A lone tryptophan sits among small alanines and charged side chains on a mostly helical face of the target, a phage tail protein from the Pseudomonas syringae group. The binder set against this face is a nanobody of 117 residues. All structures and binding effects described here, however reasonable, are computed rather than measured.

Target sequence: MTNEIVKTETLPSIVELQYEVALQAPDVRAALFDCEGAQARRDSISRKLCSGSTAVTVRDLERWEKALSDAKKVLMQISPILERHPICASVVAHS

Starting nanobody: QVQLQESGGGLVQAGGSLRLSCKASGITFSKAILTWYRQAPGKERELVALILSRGFSDTVDSVKGRFTISRDNVQNTVYLEMNNLKPEDTAVYYCNAEDVRLDADYWGQGTQVTVSS

Predicted complex (target, then binder):
């Protein structure tokens, strides 16, 4: 009796296919880039503040957090299916 | 090698206008996050404006409505249009670009803006 590998477990669901298609859309790619870039800037400033740098300020951090928040809103308006993307996988503020 | 080169500074009367330019090379400009900072004598360097790759932009409250940041990805240039200039806008203005993949930022040498009363 020969056991064959069942490939249905490796096949993407319709939801996974829709997610992968959304990732390829030019508008989504651009919005994701802005999210990732704003997050990288926010994180870089945070590290500099924690190390005692005087080249950056808390107001710089706050401005970049606003930019990141706005970039995430644009991404969600364009492609809500990307809510589960790691850039969006943070605890949403309550009320 | 990454290079940022600011231009367009100078002496201007209060109420006047200037347009600063920053031409970038050695980076993937269309994917760069671009920022203008300024530093007045005796003060800390402060953020003035930022622009993301999709063109989302923001300016700090003190210059809101007077300054506009924009980018030209064909010319690899970021602009700061400054209108209704005030003496407190007097500073050296710096262009900053971040390469997301390298977690590194780059600075231009700065351009002087002087606003006389």
């Amino acid at each position: 009796m020969t056991n064959e590998i069942v490939k249905t477990e490796t096949l993407p669901s319709i939801v996974e296919l829709q997610y992968e298609v959304a990732l390829q859309a030019p508008d989504v790619r651009a919005a994701l880039f802005d999210c990732e870039g704003a997050q990288a800037r926010r994180d870089s400033i945070s590290r500099k503040l924690c190390s005692g740098s005087t080249a950056v300020t808390v107001r710089d951090l706050e401005r970049w957090e606003k930019a990141l928040s706005d970039a995430k809103k644009v991404l969600m308006q364009i492609s809500p299916i990307l809510e589960r993307h790691p850039i969006c996988a943070s605890v949403v503020a309550h009320s | 090698q990454v290079q940022l080169q600011e231009s367009g500074g100078g002496l201007v009367q209060a109420g006047g206008s200037l347009r600063l330019s920053c031409k970038a090379s050695g980076i993937t400009f269309s994917k760069a996050i671009l920022t203008w900072y300024r530093q007045a004598p005796g003060k800390e360097r402060e953020l003035v404006a930022l622009i993301l790759s999709r063109g989302f932009s923001d300016t700090v409250d003190s210059v809101k409505g007077r300054f506009t940041i924009s980018r030209d990805n064909v010319q690899n240039t970021v602009y700061l249009e400054m209108n209704n200039l005030k003496p407190e806008d007097t500073a050296v203005y710096y262009c900053n670009a971040e390469d997301v993949r390298l977690d590194a930022d780059y600075w231009g040498q700065g351009t002087q803006v002087t606003v006389s009363s």

Numbering runs sequentially along each chain, without an antibody scheme. Initially, binder I33 and L50 rest on the tryptophan, target W64. The nanobody's CDR2 loop hydrogen-bonds to target D34, and CDR3 reaches target R41. Each variant edits the best nanobody so far, called the working design, and is compared with it.

Per the model, D58->L probably lowers affinity for the target. This CDR2 aspartate forms salt bridges with target R63 and K66, which leucine cannot do. Losing that charge pairing is a likely cause, although the variant has no reliable pose to confirm it. The edit is dropped.

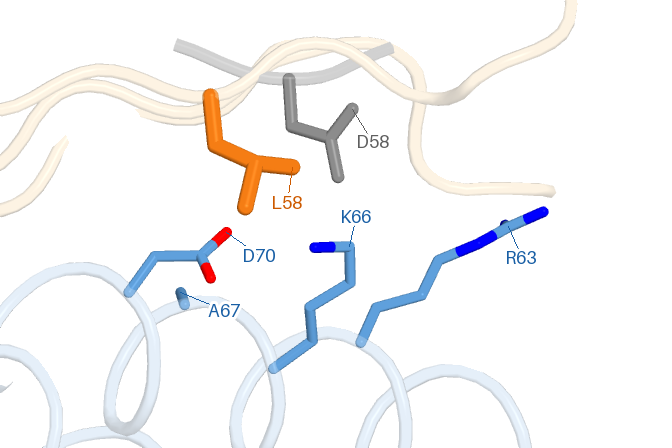
D58->L, with the old side chain in gray, the new one in orange, and target R63, K66, A67 and D70 in blue. The close-ups each come from a single predicted structure, whose polar contacts are dashed; a bond that most other predictions lack is treated as absent in the text.

Should the binder carry L52->Y, its affinity is predicted to fall. The leucine, also in CDR2, lies against target D34, whereas the tyrosine variant cannot be placed with confidence. A rigid ring may be too bulky for this space, and L52 stays.

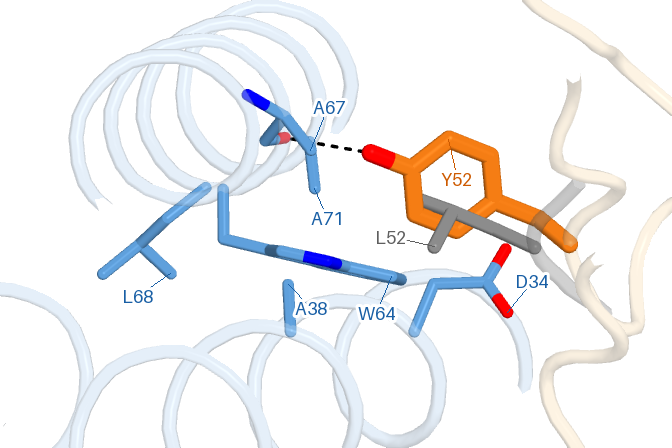
L52->Y among target D34, A38, W64, A67, L68 and A71.

With K31->R, the binder is expected to bind more tightly. The CDR1 lysine rests on target F33, which the arginine only grazes. Elsewhere, binder S53 leaves F33 and hydrogen-bonds to the backbone of target A30, while binder E98 and V100 settle against target G37 and E36, respectively. The benefit may come from this wider adjustment. R31 enters the working design.

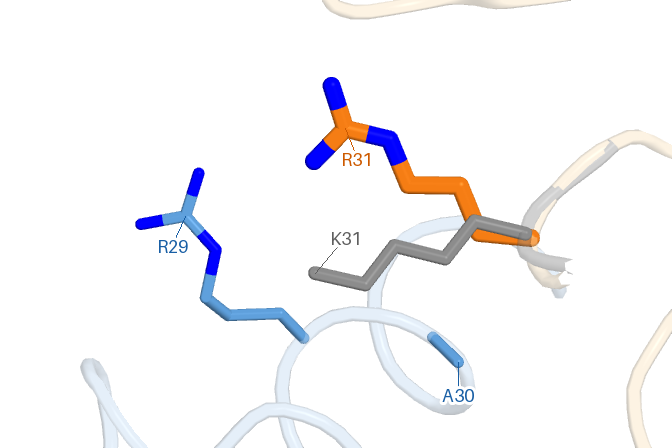
K31->R near target R29 and A30, with the old binder laid onto the new pose.

In the presence of R31->K/R101->G, predicted binding appears greatly diminished. Lysine regains its contact with target F33, but glycine in CDR3 gives up the contact that R101 makes with the same ring. Removing a positive charge near target R29 evidently does not compensate. Since the pair also reverses a favorable edit, glycine cannot take all the blame. Neither edit is kept.

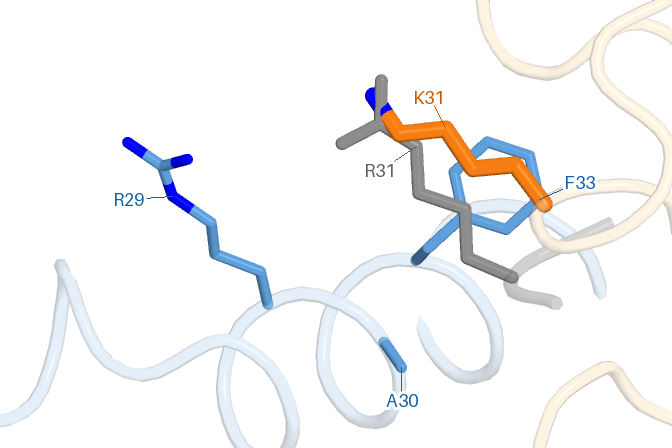
R31->K beside target R29, A30 and F33.

Probably, L50->H/F56->E leaves the binder holding the target far less tightly in the model. In CDR2, L50 covers target W64 and F56 lies across target K66, A67 and D70. The variant has no dependable pose. Both edits make hydrophobic contacts polar, and glutamate may also repel D70, but their effects cannot be separated. Both are discarded.

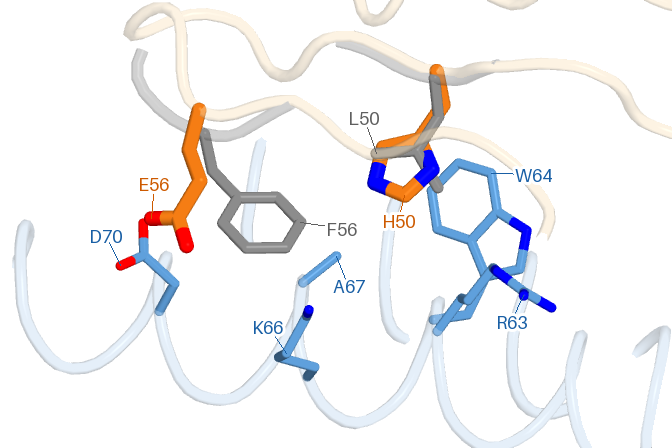
L50->H/F56->E laid onto the earlier design's pose, with target R63, W64, K66, A67 and D70.

According to the model, F56->Y probably boosts affinity for the target. Tyrosine keeps the ring against target K66, A67 and D70, while binder D58 loses its salt bridge to K66. A hydroxyl may suit these charged surroundings, but no new hydrogen bond appears, so the contacts leave the gain unexplained. Y56 joins R31 in the working design.

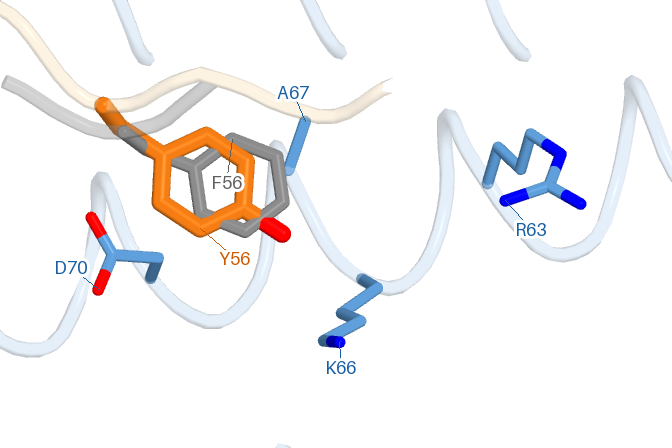
F56->Y against target R63, K66, A67 and D70.

Should the binder carry L52->G/Y56->M, its computed affinity will fall sharply. L52 now touches target D34 and A67, next to the patch of target K66, A67 and D70 under Y56. Glycine removes one side chain and methionine replaces a flat ring with a flexible chain, which together could hollow out the CDR2 surface. No trustworthy pose is available to check this, and the pair is rejected.

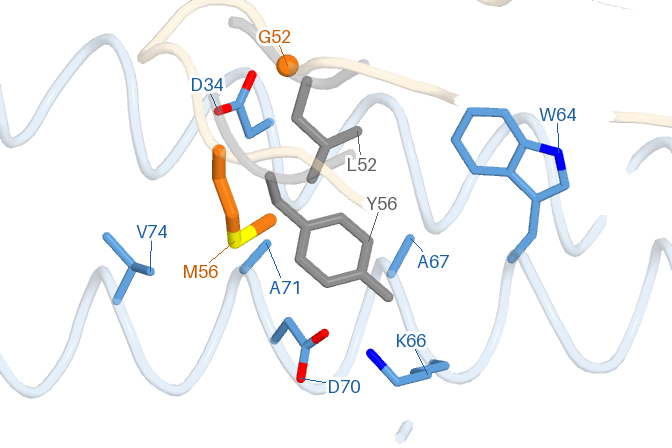
L52->G/Y56->M with nearby target residues, including D34, W64, K66, A67 and D70.

With R101->N, the binder is expected to bind much less tightly. Arginine leans on target F33, whereas asparagine finds no stable partner. The change also spreads: binder T35 and L52 gain contact with target W64, but L52 leaves target A67, binder E44 stops resting on target A55, and binder T59 loses a backbone hydrogen bond to target R63. Releasing F33 may let the nanobody shift into a poorer fit. R101 stays.

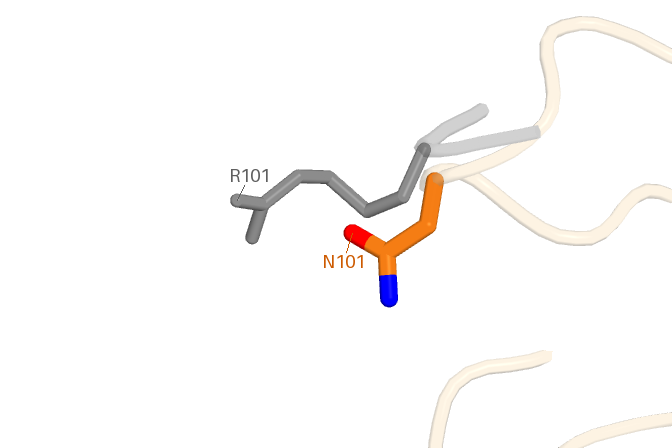
R101->N, with the old binder laid onto the new pose and no target residue close enough to draw.

In the presence of S53->I/R54->L, modelled binding appears enhanced. Isoleucine gives up serine's side-chain hydrogen bond to target D34 and instead nestles against target F33 and D34. Leucine keeps arginine's contacts with target A30 and A31, though not with V74. Both CDR2 positions retain their backbone hydrogen bonds to D34.

Nonpolar side chains plausibly suit this patch of alanines and phenylalanine, because the backbone already supplies partners for the aspartate. Neither edit is tested alone, and both pass into the working design.

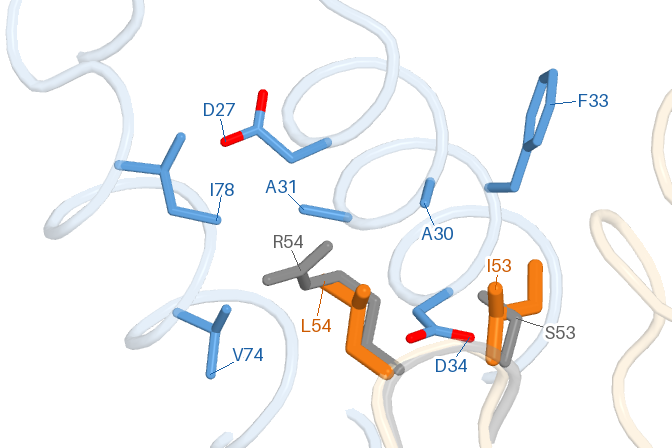
S53->I/R54->L with nearby target residues, including A30, A31, F33, D34 and V74.

Per the model, Y56->H probably lowers affinity. Histidine still touches target A67 and D70 and even adds a hydrogen bond to D70, but it loses contact with target K66. The broader ring seems worth more than the added bond, perhaps because polar groups must give up water to pair with each other. Y56 is retained.

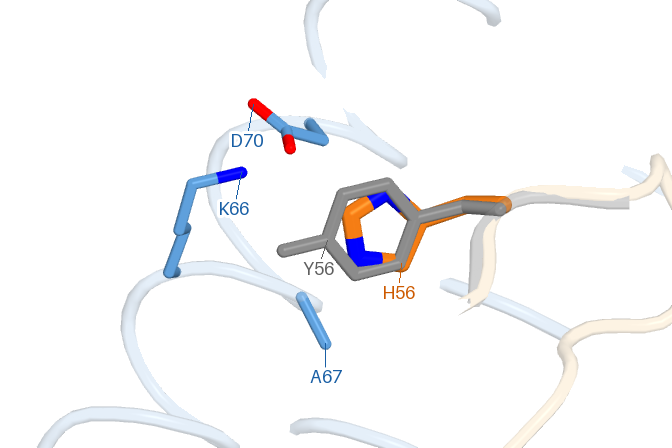
Y56->H against target K66, A67 and D70.

Should the binder carry L54->K/D103->G, its predicted affinity will hold about steady. Lysine preserves leucine's contacts, adds packing against target D34 and V74, and forms a salt bridge with target D27. Binder V100 also reaches target F33. Position 103 in CDR3 has no lasting contact before or after. The extra contacts bring no clear gain, so the working design is unchanged.

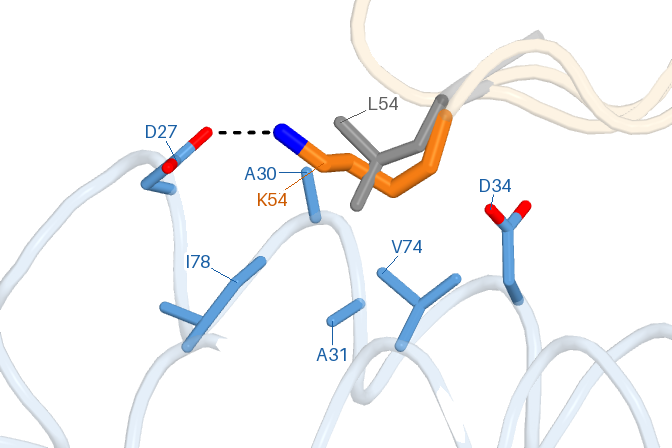
L54->K among target D27, A30, A31, D34, V74 and I78.

With D105->E, the binder is expected to bind about as tightly as before. Either acid at this CDR3 position forms a salt bridge with target R41, whose flexible side chain can presumably accommodate the difference in length. Binder V100 again picks up target F33 without evident benefit. D105 remains.

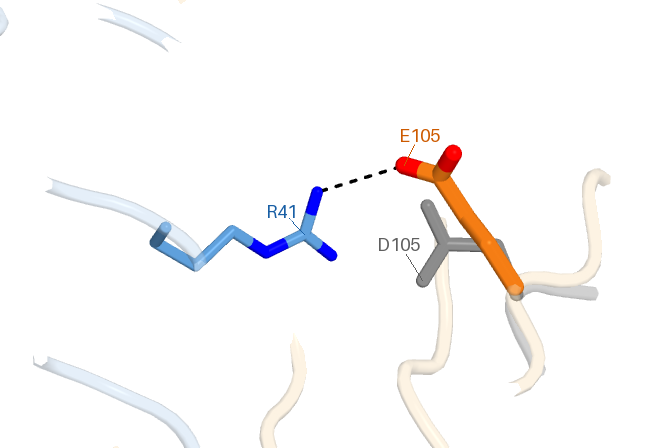
D105->E beside target R41.

In the presence of S57->T/D105->E, computed binding appears unaffected. Neither serine nor threonine at CDR2 position 57 engages the target steadily. Glutamate once more preserves the bridge to target R41, and binder V100 meets target F33. These conservative edits are not carried forward.

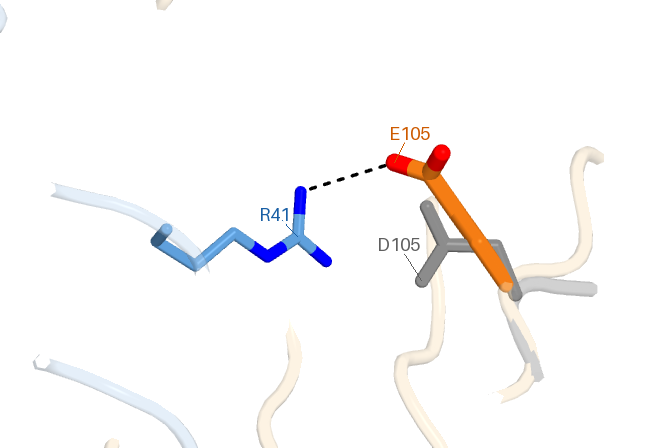
The D105->E edit of this pair, with target R41.

Probably, R101->S/L102->I leaves the modelled binder holding the target just as tightly. Serine maintains the contact with target F33, while its CDR3 neighbor at 102 has no consistent partner as leucine or isoleucine. The working design stays as it is.

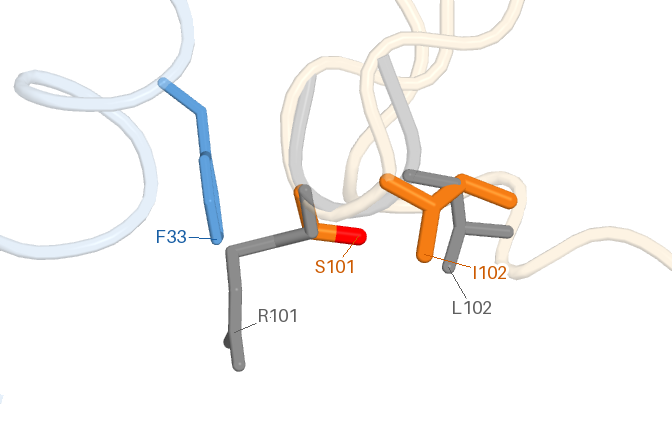
R101->S/L102->I near target F33.

By the model's estimate, R101->S alone probably does not alter affinity. Like arginine, serine touches target F33, so neither length nor positive charge seems essential. The glycine and asparagine variants both lose this contact and fare badly, which suggests that keeping the loop against F33 is what matters. Why serine manages this and asparagine does not is unclear. R101 is kept.

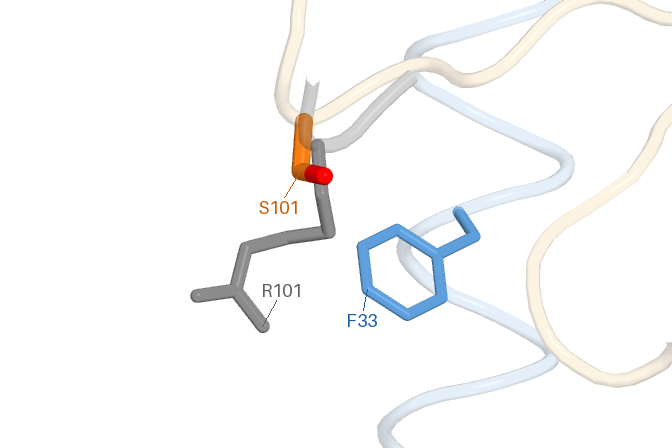
R101->S beside target F33.

Should the binder carry L54->K alone, its affinity is predicted to hold steady. Lysine keeps the contacts with target A30 and A31 and the backbone bond to target D34. It also reaches target V74, this time without a bridge to target D27, while binder V100 trades target E36 for F33. Lysine's hydrocarbon stem can apparently stand in for leucine, but L54 remains.

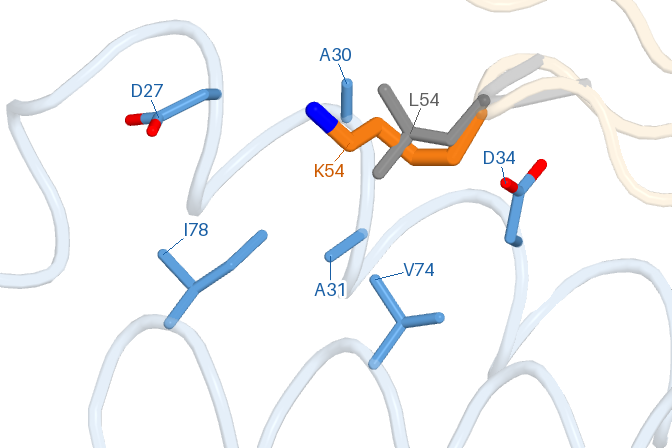
L54->K alone, with target D27, A30, A31, D34, V74 and I78.

With T35->S/I53->T, the binder is expected to bind far less tightly. T35 in CDR1 presses on target W64, whereas serine, one methyl group smaller, only brushes target W64 and R41. Threonine at 53 keeps target F33 and the backbone bond to target D34, but exchanges packing on D34 for a side-chain hydrogen bond. In the framework, binder E44 loses contacts with target T54 and A55, and binder L47 shifts against target D60 and R63. Thinner nonpolar packing at either edited position could explain the result, and both edits are dropped.

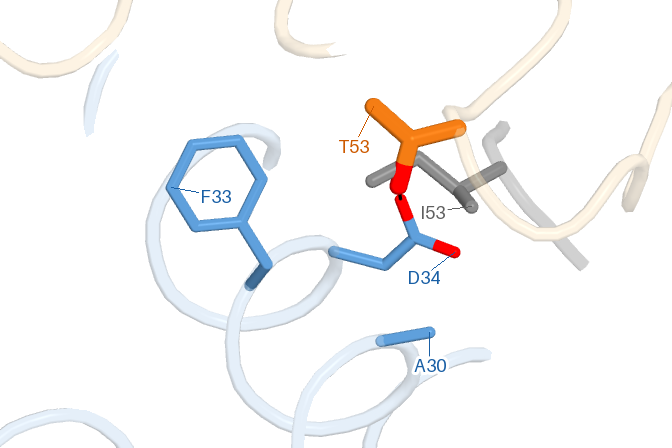
I53->T beside target A30, F33 and D34.

The best design overall carries K31->R/S53->I/R54->L/F56->Y. It is predicted to bind far better than the starting nanobody, and its interface is modelled with confidence.

Final nanobody: QVQLQESGGGLVQAGGSLRLSCKASGITFSRAILTWYRQAPGKERELVALILILGYSDTVDSVKGRFTISRDNVQNTVYLEMNNLKPEDTAVYYCNAEDVRLDADYWGQGTQVTVSS

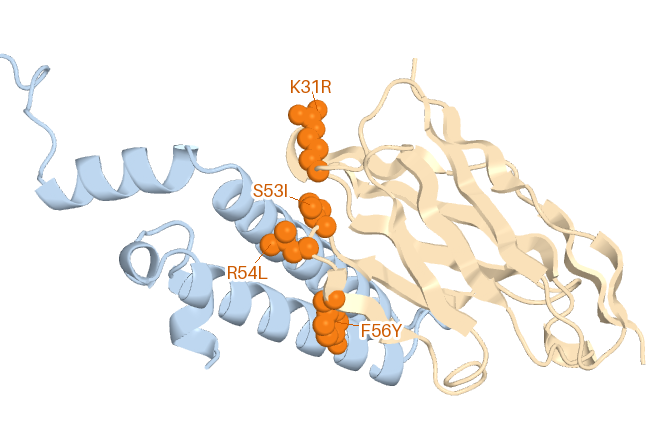
The whole final complex, with the target in pale blue, the binder in pale orange, and side chains that differ from the start as orange spheres.

Against this target, the predictions favor a largely nonpolar center, with binder I33, T35 and L50 around target W64 and binder L52 against target D34 and A67. They favor a broad aromatic ring at binder 56, tyrosine being the best tried, across target K66, A67 and D70. At binder 53 and 54, backbone hydrogen bonds hold target D34 while the side chains supply hydrocarbon surface: isoleucine at 53, and leucine or lysine at 54. Near target F33, arginine is preferred to lysine at binder 31, and either arginine or serine serves at 101.

Around this center, the predictions favor complementary charges. Binder E98 and either acid at 105 pair with target R41, helped by a hydrogen bond from binder N96, and framework D61 pairs with target R59 and R63. Aspartate is preferred to leucine at binder 58 in the starting design, although its salt bridges do not persist in the final one.

The predictions argue against tyrosine at binder 52, histidine at 56, and edits that release 101 from target F33. They also disfavor paired edits that shrink the central side chains or make them polar. In these models, an added hydrogen bond or salt bridge is no guarantee of tighter binding, particularly when packing is lost in exchange.